Side-chain replacements in a minibinder against a MerR-type helix-turn-helix protein

The surface covered by the binder was mostly helical, mixing aromatic, aliphatic and polar side chains with several lysines and an arginine-bearing loop. It belonged to an HTH merR-type domain-containing protein from unclassified Caudoviricetes. All structures and effects on binding described here were predicted by computation, and none was measured in an experiment.

Target sequence, possibly one domain of the protein: MLKDNINYLRIGEVAKRIDKTTQTIKSWYGWAEFTGDKEIQSGLPTIYRFDKRGTRYFKESDIPQLEKWYNKYISYGTMSNYLKAKKK

Starting binder, 72 residues: DEDDEMTEGDFEEFMAIMREQIRAVADVYGFSDDEAEAMFEEFRREFRERGLTADDWVPLLREVLEKFLAAR

In silico complex, binder last:
Amino acid sequence: MLKDNINYLRIGEVAKRIDKTTQTIKSWYGWAEFTGDKEIQSGLPTIYRFDKRGTRYFKESDIPQLEKWYNKYISYGTMSNYLKAKKK
Amino acid sequence: DEDDEMTEGDFEEFMAIMREQIRAVADVYGFSDDEAEAMFEEFRREFRERGLTADDWVPLLREVLEKFLAAR
Repeated sequence: MLKDNINYLRIGEVAKRIDKTTQTIKSWYGWAEFTGDKEIQSGLPTIYRFDKRGTRYFKESDIPQLEKWYNKYISYGTMSNYLKAKKK
Repeated sequence: DEDDEMTEGDFEEFMAIMREQIRAVADVYGFSDDEAEAMFEEFRREFRERGLTADDWVPLLREVLEKFLAAR
């Protein structure tokens, strides 16, 4: 969706682009919230909601940031190890 | 590519994701693999029973964690 010359993608389009599922992407936001870590939370791009239904939109230009985030925090036991280190 | 209702396949996929995340939480608090699995199974059951979505599960995970901590 084009808005003010910015291209916005629905979560399904984002999922296809990065070879993930919509449920996977959604889970990253809940996990970030659960950790309570501001650095982890701030690394996720903003989700935009323009209508009453609350459809999730992502700026196309933010997709590299999303990919960087999951490569850093999401794999195997990486999140657990990172949280243990950050608690110090 | 809509973020509407969870299909049965969506639910199973989300649970697979949450299993790994719950393992990460359990590791932080020093729970065993068996305890982590039990935490996941309680989360899975309650998630379905309460009709939760990917947007509103965080309080449930906190409840499960508190329950298992209290049981030590």

The binder met the target through helix 1, helix 3 and loop residues. Each mutant was made from the best design so far, called the parent, and compared with it. A replacement was carried forward only if it improved on that parent.

The replacement V58T, in binder helix 3, was predicted to be deleterious. Valine had rested against target Gly30 and Phe34, whereas threonine touched Glu33 and Phe34, and binder Leu61 gained contact with target Trp31. Threonine resembles valine in shape, so the likely cost was a hydroxyl where a methyl group had suited the nonpolar surface.

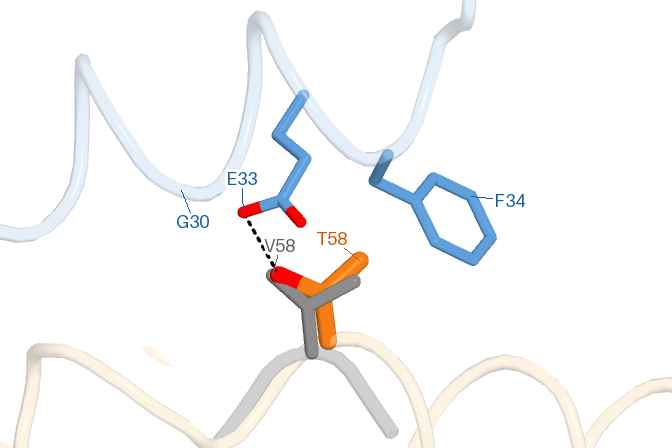
V58T beside target Gly30, Glu33 and Phe34, with the old side chain gray, the new one orange and target residues blue. Dashes in these pictures mark polar contacts in a single prediction; the text follows the consensus of the predictions, so the two can differ.

Computed binding went down with Q21N, in helix 1. Glutamine had lain against target Trp31, and the shorter asparagine kept that contact while adding a hydrogen bond to it. The new bond apparently did not make up for the reduced reach.

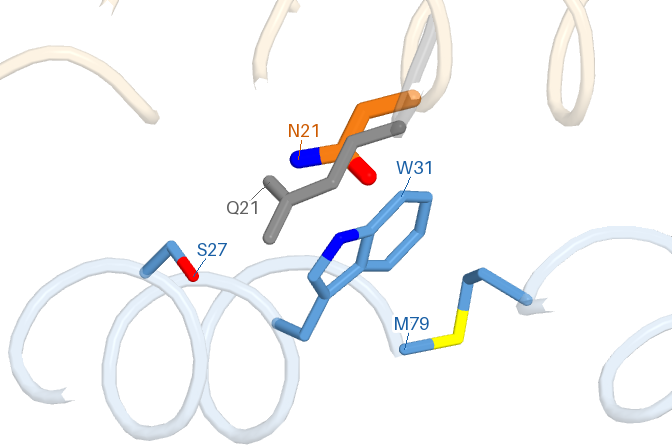
Q21N with target Ser27, Trp31 and Met79.

D27T, also in helix 1, was predicted to be neutral. Aspartate had only grazed target Ser80 and Lys84, and threonine merely brushed Lys84, so there was probably little to lose.

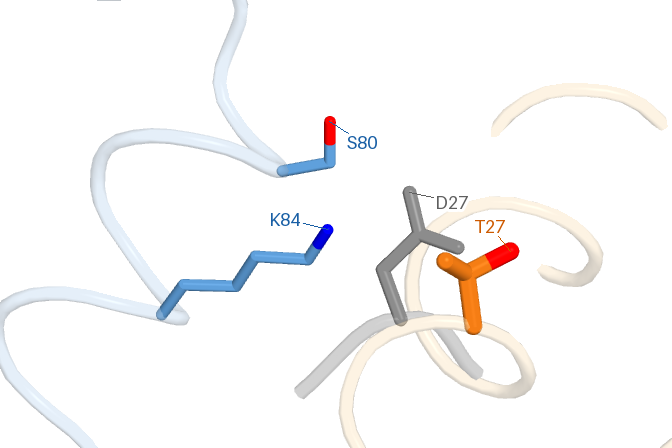
D27T near target Ser80 and Lys84.

The E20Q mutant left computed binding essentially unchanged. Neither glutamate nor glutamine at this helix 1 position held a lasting contact with the target, consistent with the charge mattering little in this parent.

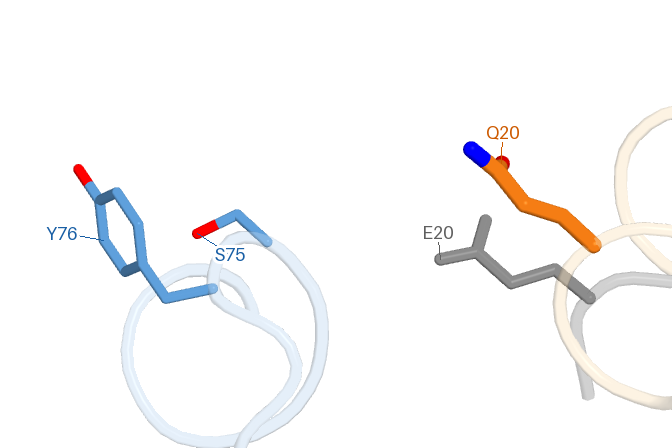
E20Q with target Ser75 and Tyr76.

The loop replacement D55T was predicted to destabilize the complex. Aspartate had formed a salt bridge with target Arg56, which the uncharged threonine scarcely reached. Binder Asp4 paired with that arginine instead, and binder Leu61 met target Trp31, but these gains seemingly could not compensate.

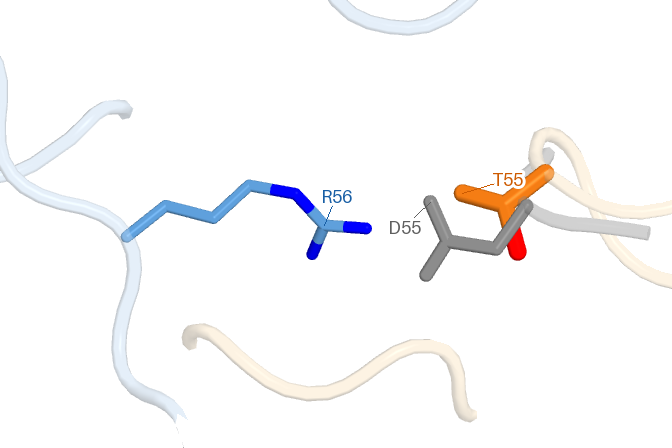
D55T beside target Arg56.

E13N, in helix 1, made no appreciable difference to computed binding. Asparagine preserved glutamate's hydrogen bond to target Thr21 but not its packing there. Elsewhere, binder Met18 and Leu61 gained contact with target Trp31, and binder Asp27 formed a salt bridge with target Lys84, so gains and losses may have balanced.

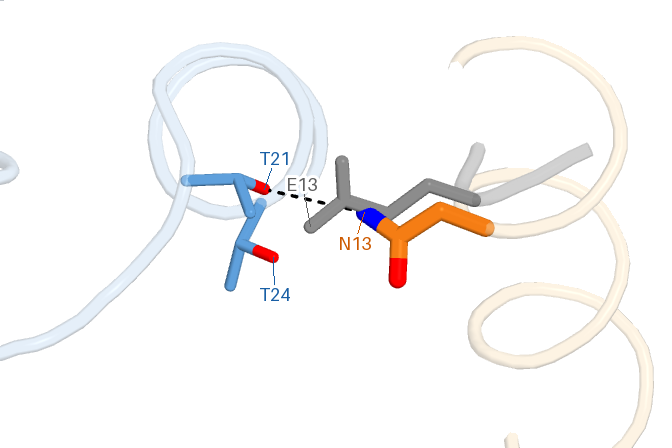
E13N with target Thr21 and Thr24.

F14Y, in helix 1, was predicted to be strongly deleterious. Phenylalanine had packed against target Gln23 and Ser27, but the mutant could not be placed reliably on the target. The added hydroxyl may have lacked room, although there were no trustworthy contacts to confirm this.

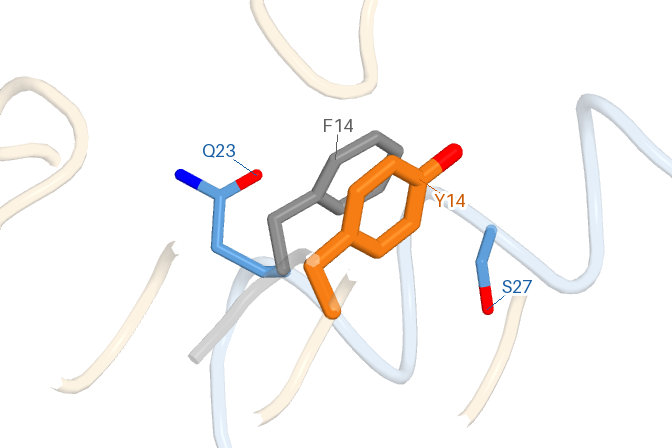
F14Y with target Gln23 and Ser27.

Reversing a loop charge with D55R made computed binding go down. The salt bridge to target Arg56 disappeared, leaving only a glancing contact. As with threonine, loss of the negative partner for that arginine was the likely cause.

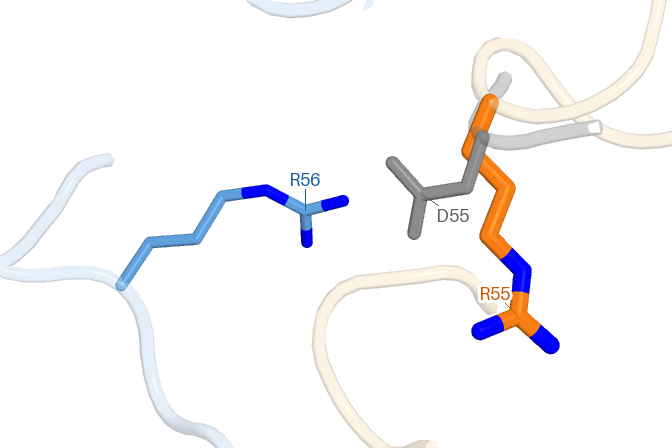
D55R near target Arg56.

Q21Y, in helix 1, was predicted to stabilize the complex greatly. Where glutamine had touched only target Trp31, tyrosine packed against Ser27, Trp31, Ile74 and Met79 and formed a hydrogen bond with Ser27. Binder Asp27 also gained a hydrogen bond to target Ser80 and a salt bridge to Lys84. The ring appeared to fill a largely hydrophobic site while offering a polar group to the serine. This mutant became the parent.

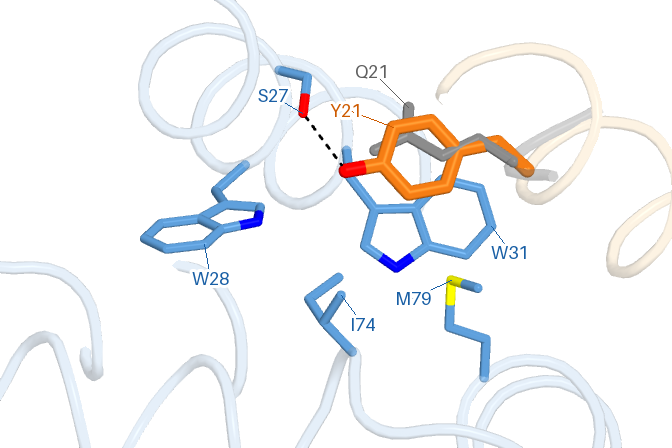
Q21Y among target Ser27, Trp28, Trp31, Ile74 and Met79.

With V58I, in helix 3, computed binding went down. Isoleucine touched target Gly30, Glu33 and Phe34, just as valine did in this parent. Binder Ala24 gained contact with target Trp31, but binder Arg62 lost its hydrogen bond to the backbone of target Glu33, and binder Val28 left target Leu83. The extra bulk may have shifted an already close fit.

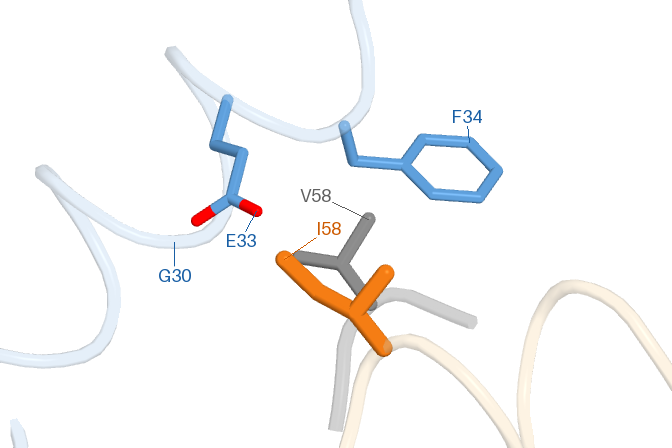
V58I beside target Gly30, Glu33 and Phe34.

The helix 1 replacement D10E was predicted to be beneficial. Aspartate had touched target Gln23, whereas glutamate made no persistent target contact, and binder Ala24 gained packing against target Trp31. These contacts did not readily explain the gain, though glutamate's greater tendency to form helices may have contributed. The mutant, carrying Q21Y and D10E, became the parent.

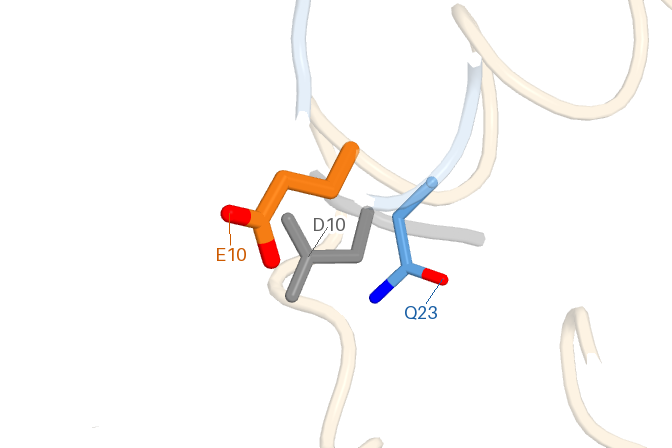
D10E with target Gln23.

Computed binding went down sharply with Y21L. Leucine retained contact with target Trp31 and Met79 but lost Ile74 and Ser27, including the hydrogen bond. Binder Ala24 and Val25 also parted from target Trp31, while binder Asp3 gained a salt bridge to target Arg56. Hydrophobic character alone seemed insufficient without the reach of the tyrosine.

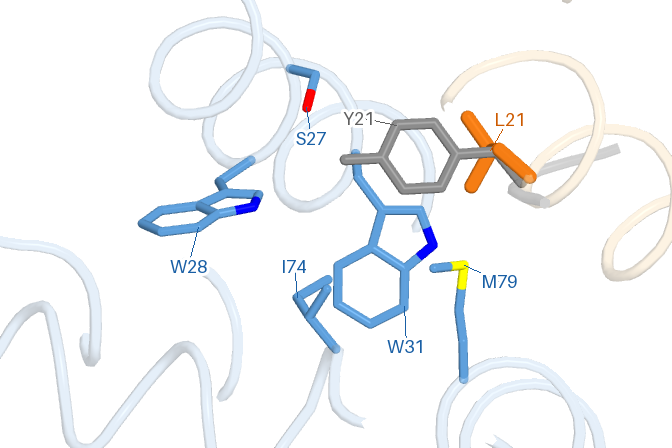
Y21L among target Ser27, Trp28, Trp31, Ile74 and Met79.

Y29V, in helix 1, was predicted to destabilize the complex. Tyrosine had formed a hydrogen bond with target Lys87, whereas valine had no stable target contact, and binder Ala24 lost its packing against target Met79. The missing bond was a plausible cause, perhaps compounded by valine's weak preference for helices.

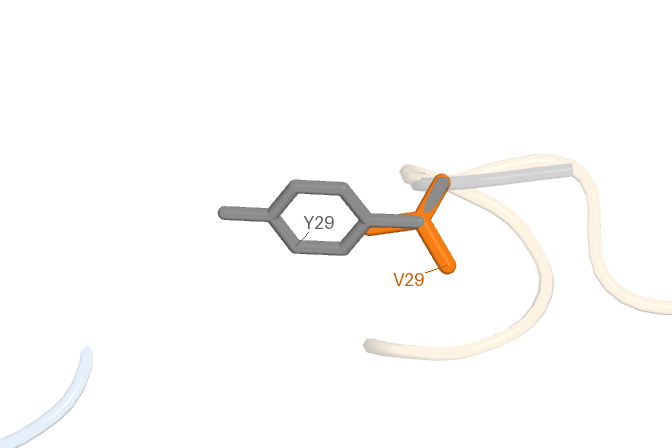
Y29V, with the old binder laid onto the new pose and no target residue close enough to be drawn.

The loop replacement D55E was predicted to be highly deleterious. Aspartate in this parent formed salt bridges with target Lys26 and Arg56, and glutamate kept them while adding packing against Arg56. The contacts therefore did not account for the result. One possibility was that the longer side chain held these partners only with strain.

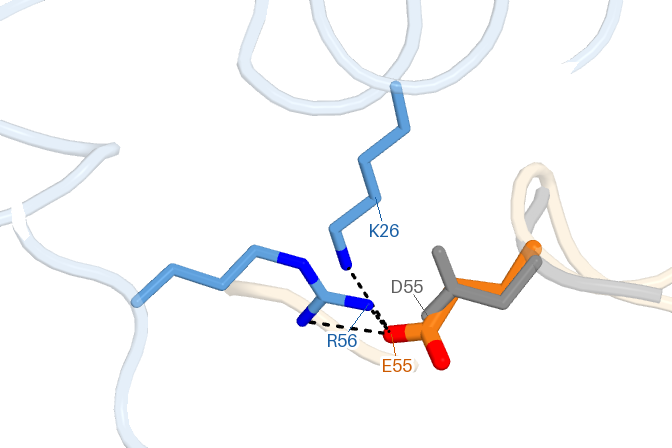
D55E beside target Lys26 and Arg56.

At the neighboring loop position, A54V was predicted to destabilize the complex severely. Valine touched target Gln23 and Lys26, as alanine had. However, binder Met6 and Phe14 lost contact with target Gln23, and binder Tyr21 with target Ile74, suggesting that the larger side chain wedged the surfaces apart.

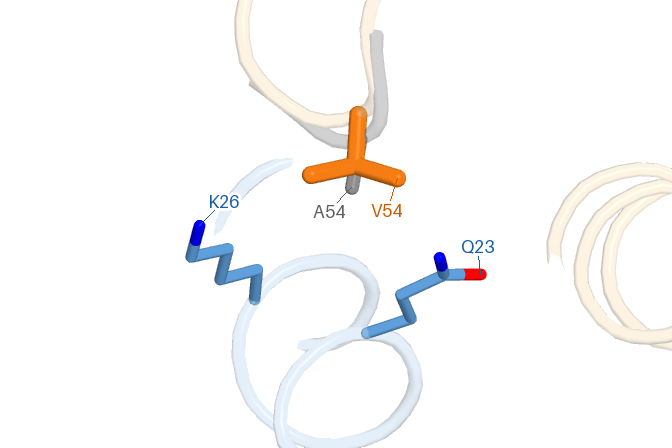
A54V with target Gln23 and Lys26.

In the Y21M mutant, computed binding went down. Methionine still lay against target Ser27, Trp31 and Met79, but the hydrogen bond to Ser27 and the contact with Ile74 were gone, and binder Ala24 left target Trp31. The penalty was smaller than with leucine, perhaps because the flexible, unbranched chain covered more of the tyrosine's site.

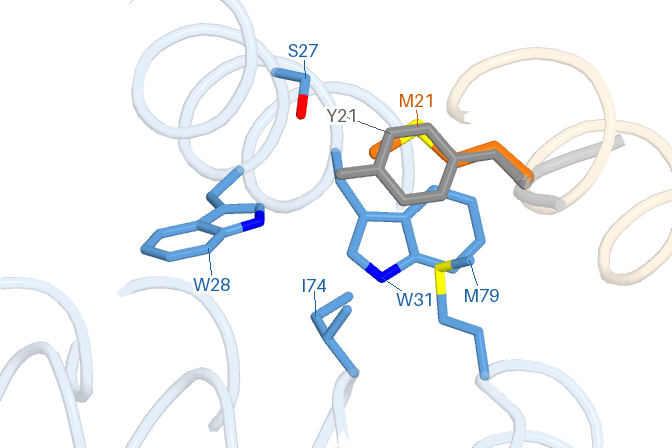
Y21M among target Ser27, Trp28, Trp31, Ile74 and Met79.

D55R, now made in the parent carrying Q21Y and D10E, was predicted to be strongly deleterious. Salt bridges with target Lys26 and Arg56 gave way to a positive charge close to Arg56, which presumably repelled it. Binder Asp3 took up those bridges without rescuing the mutant, and binder Tyr21 lost contact with target Ile74.

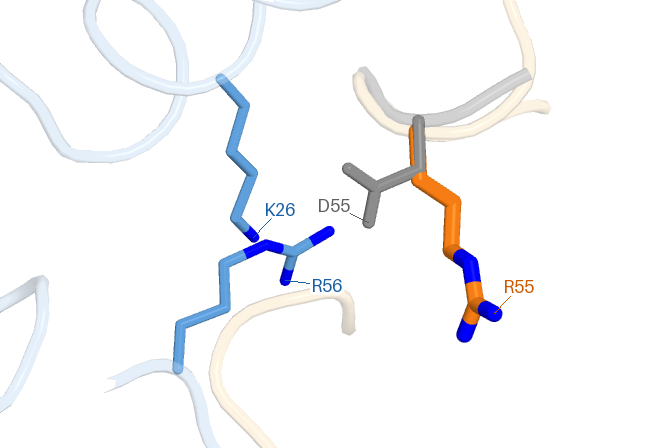
D55R beside target Lys26 and Arg56.

A24N, in helix 1, sent computed binding down. Alanine had fitted against target Trp31, Met79 and Ser80. Asparagine lost the Ser80 contact, and binder Tyr21 no longer packed against target Met79. A larger, polar group probably sat poorly in this mostly nonpolar space.

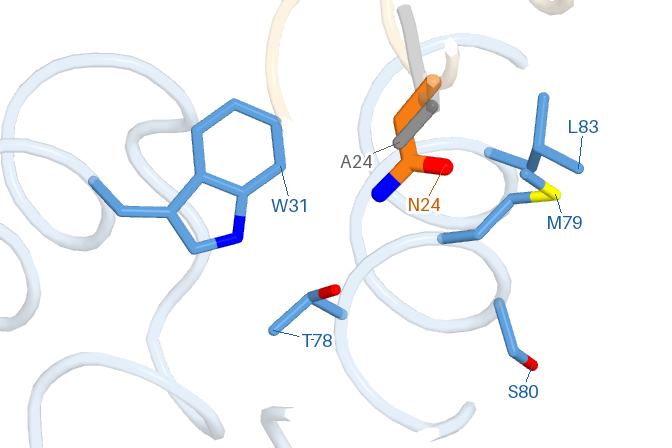
A24N with target Trp31, Thr78, Met79, Ser80 and Leu83.

W57T, in helix 3, was predicted to destabilize the complex greatly. Tryptophan had covered target Ser27, Gly30 and Trp31, none of which threonine consistently reached. Binder Tyr21 and Ala24 lost their respective contacts with target Met79 and Trp31, and binder Arg62 lost its hydrogen bond to the backbone of target Glu33, although binder Asp3 gained a salt bridge to target Lys26. The broad indole ring seemed to support the surrounding interface as well as its own patch.

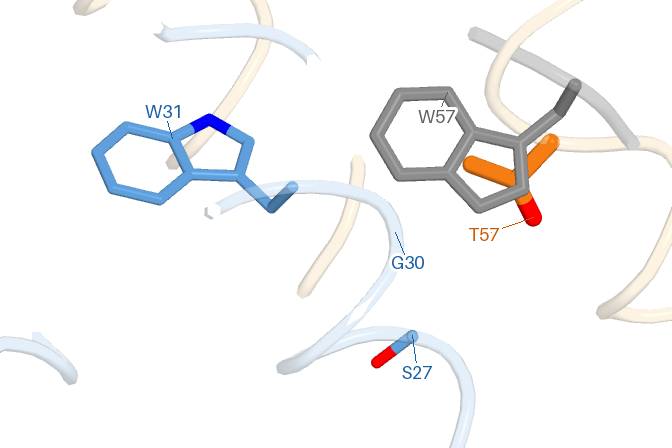
W57T with target Ser27, Gly30 and Trp31.

The best design overall carried D10E and Q21Y, and its computed binding was far above that of the starting binder.

Final binder: DEDDEMTEGEFEEFMAIMREYIRAVADVYGFSDDEAEAMFEEFRREFRERGLTADDWVPLLREVLEKFLAAR

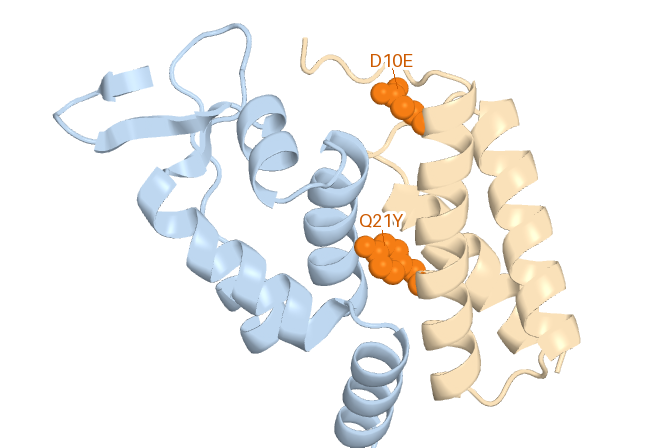
The final complex, with the target pale blue, the binder pale orange and the side chains changed by D10E and Q21Y as orange spheres.

The predictions favored a binder with large aromatic side chains around target Ser27 and Trp31. Tyrosine was the best residue tried at binder position 21, probably because it combined a hydrogen bond to target Ser27 with packing that extended to Ile74 and Met79. Binder Trp57 was strongly preferred to threonine, and Phe14 to tyrosine. Beside these rings, the predictions favored compact nonpolar residues: binder Ala24 against target Trp31, Met79 and Ser80, binder Ala54 against target Gln23 and Lys26, and binder Val58 against target Gly30 and Phe34.

Among polar contacts, the predictions favored binder Tyr29 reaching target Lys87, and specifically aspartate at binder position 55 facing target Lys26 and Arg56. Glutamate was preferred at binder position 10 for reasons that remained unclear, while positions 13, 20 and 27 tolerated the replacements tried in the starting design. The changes to avoid, by these predictions, were shrinking the binder's contacting aromatics, adding a hydroxyl at position 14 or 58, enlarging position 24, 54 or 58, and altering either the charge or the length of Asp55.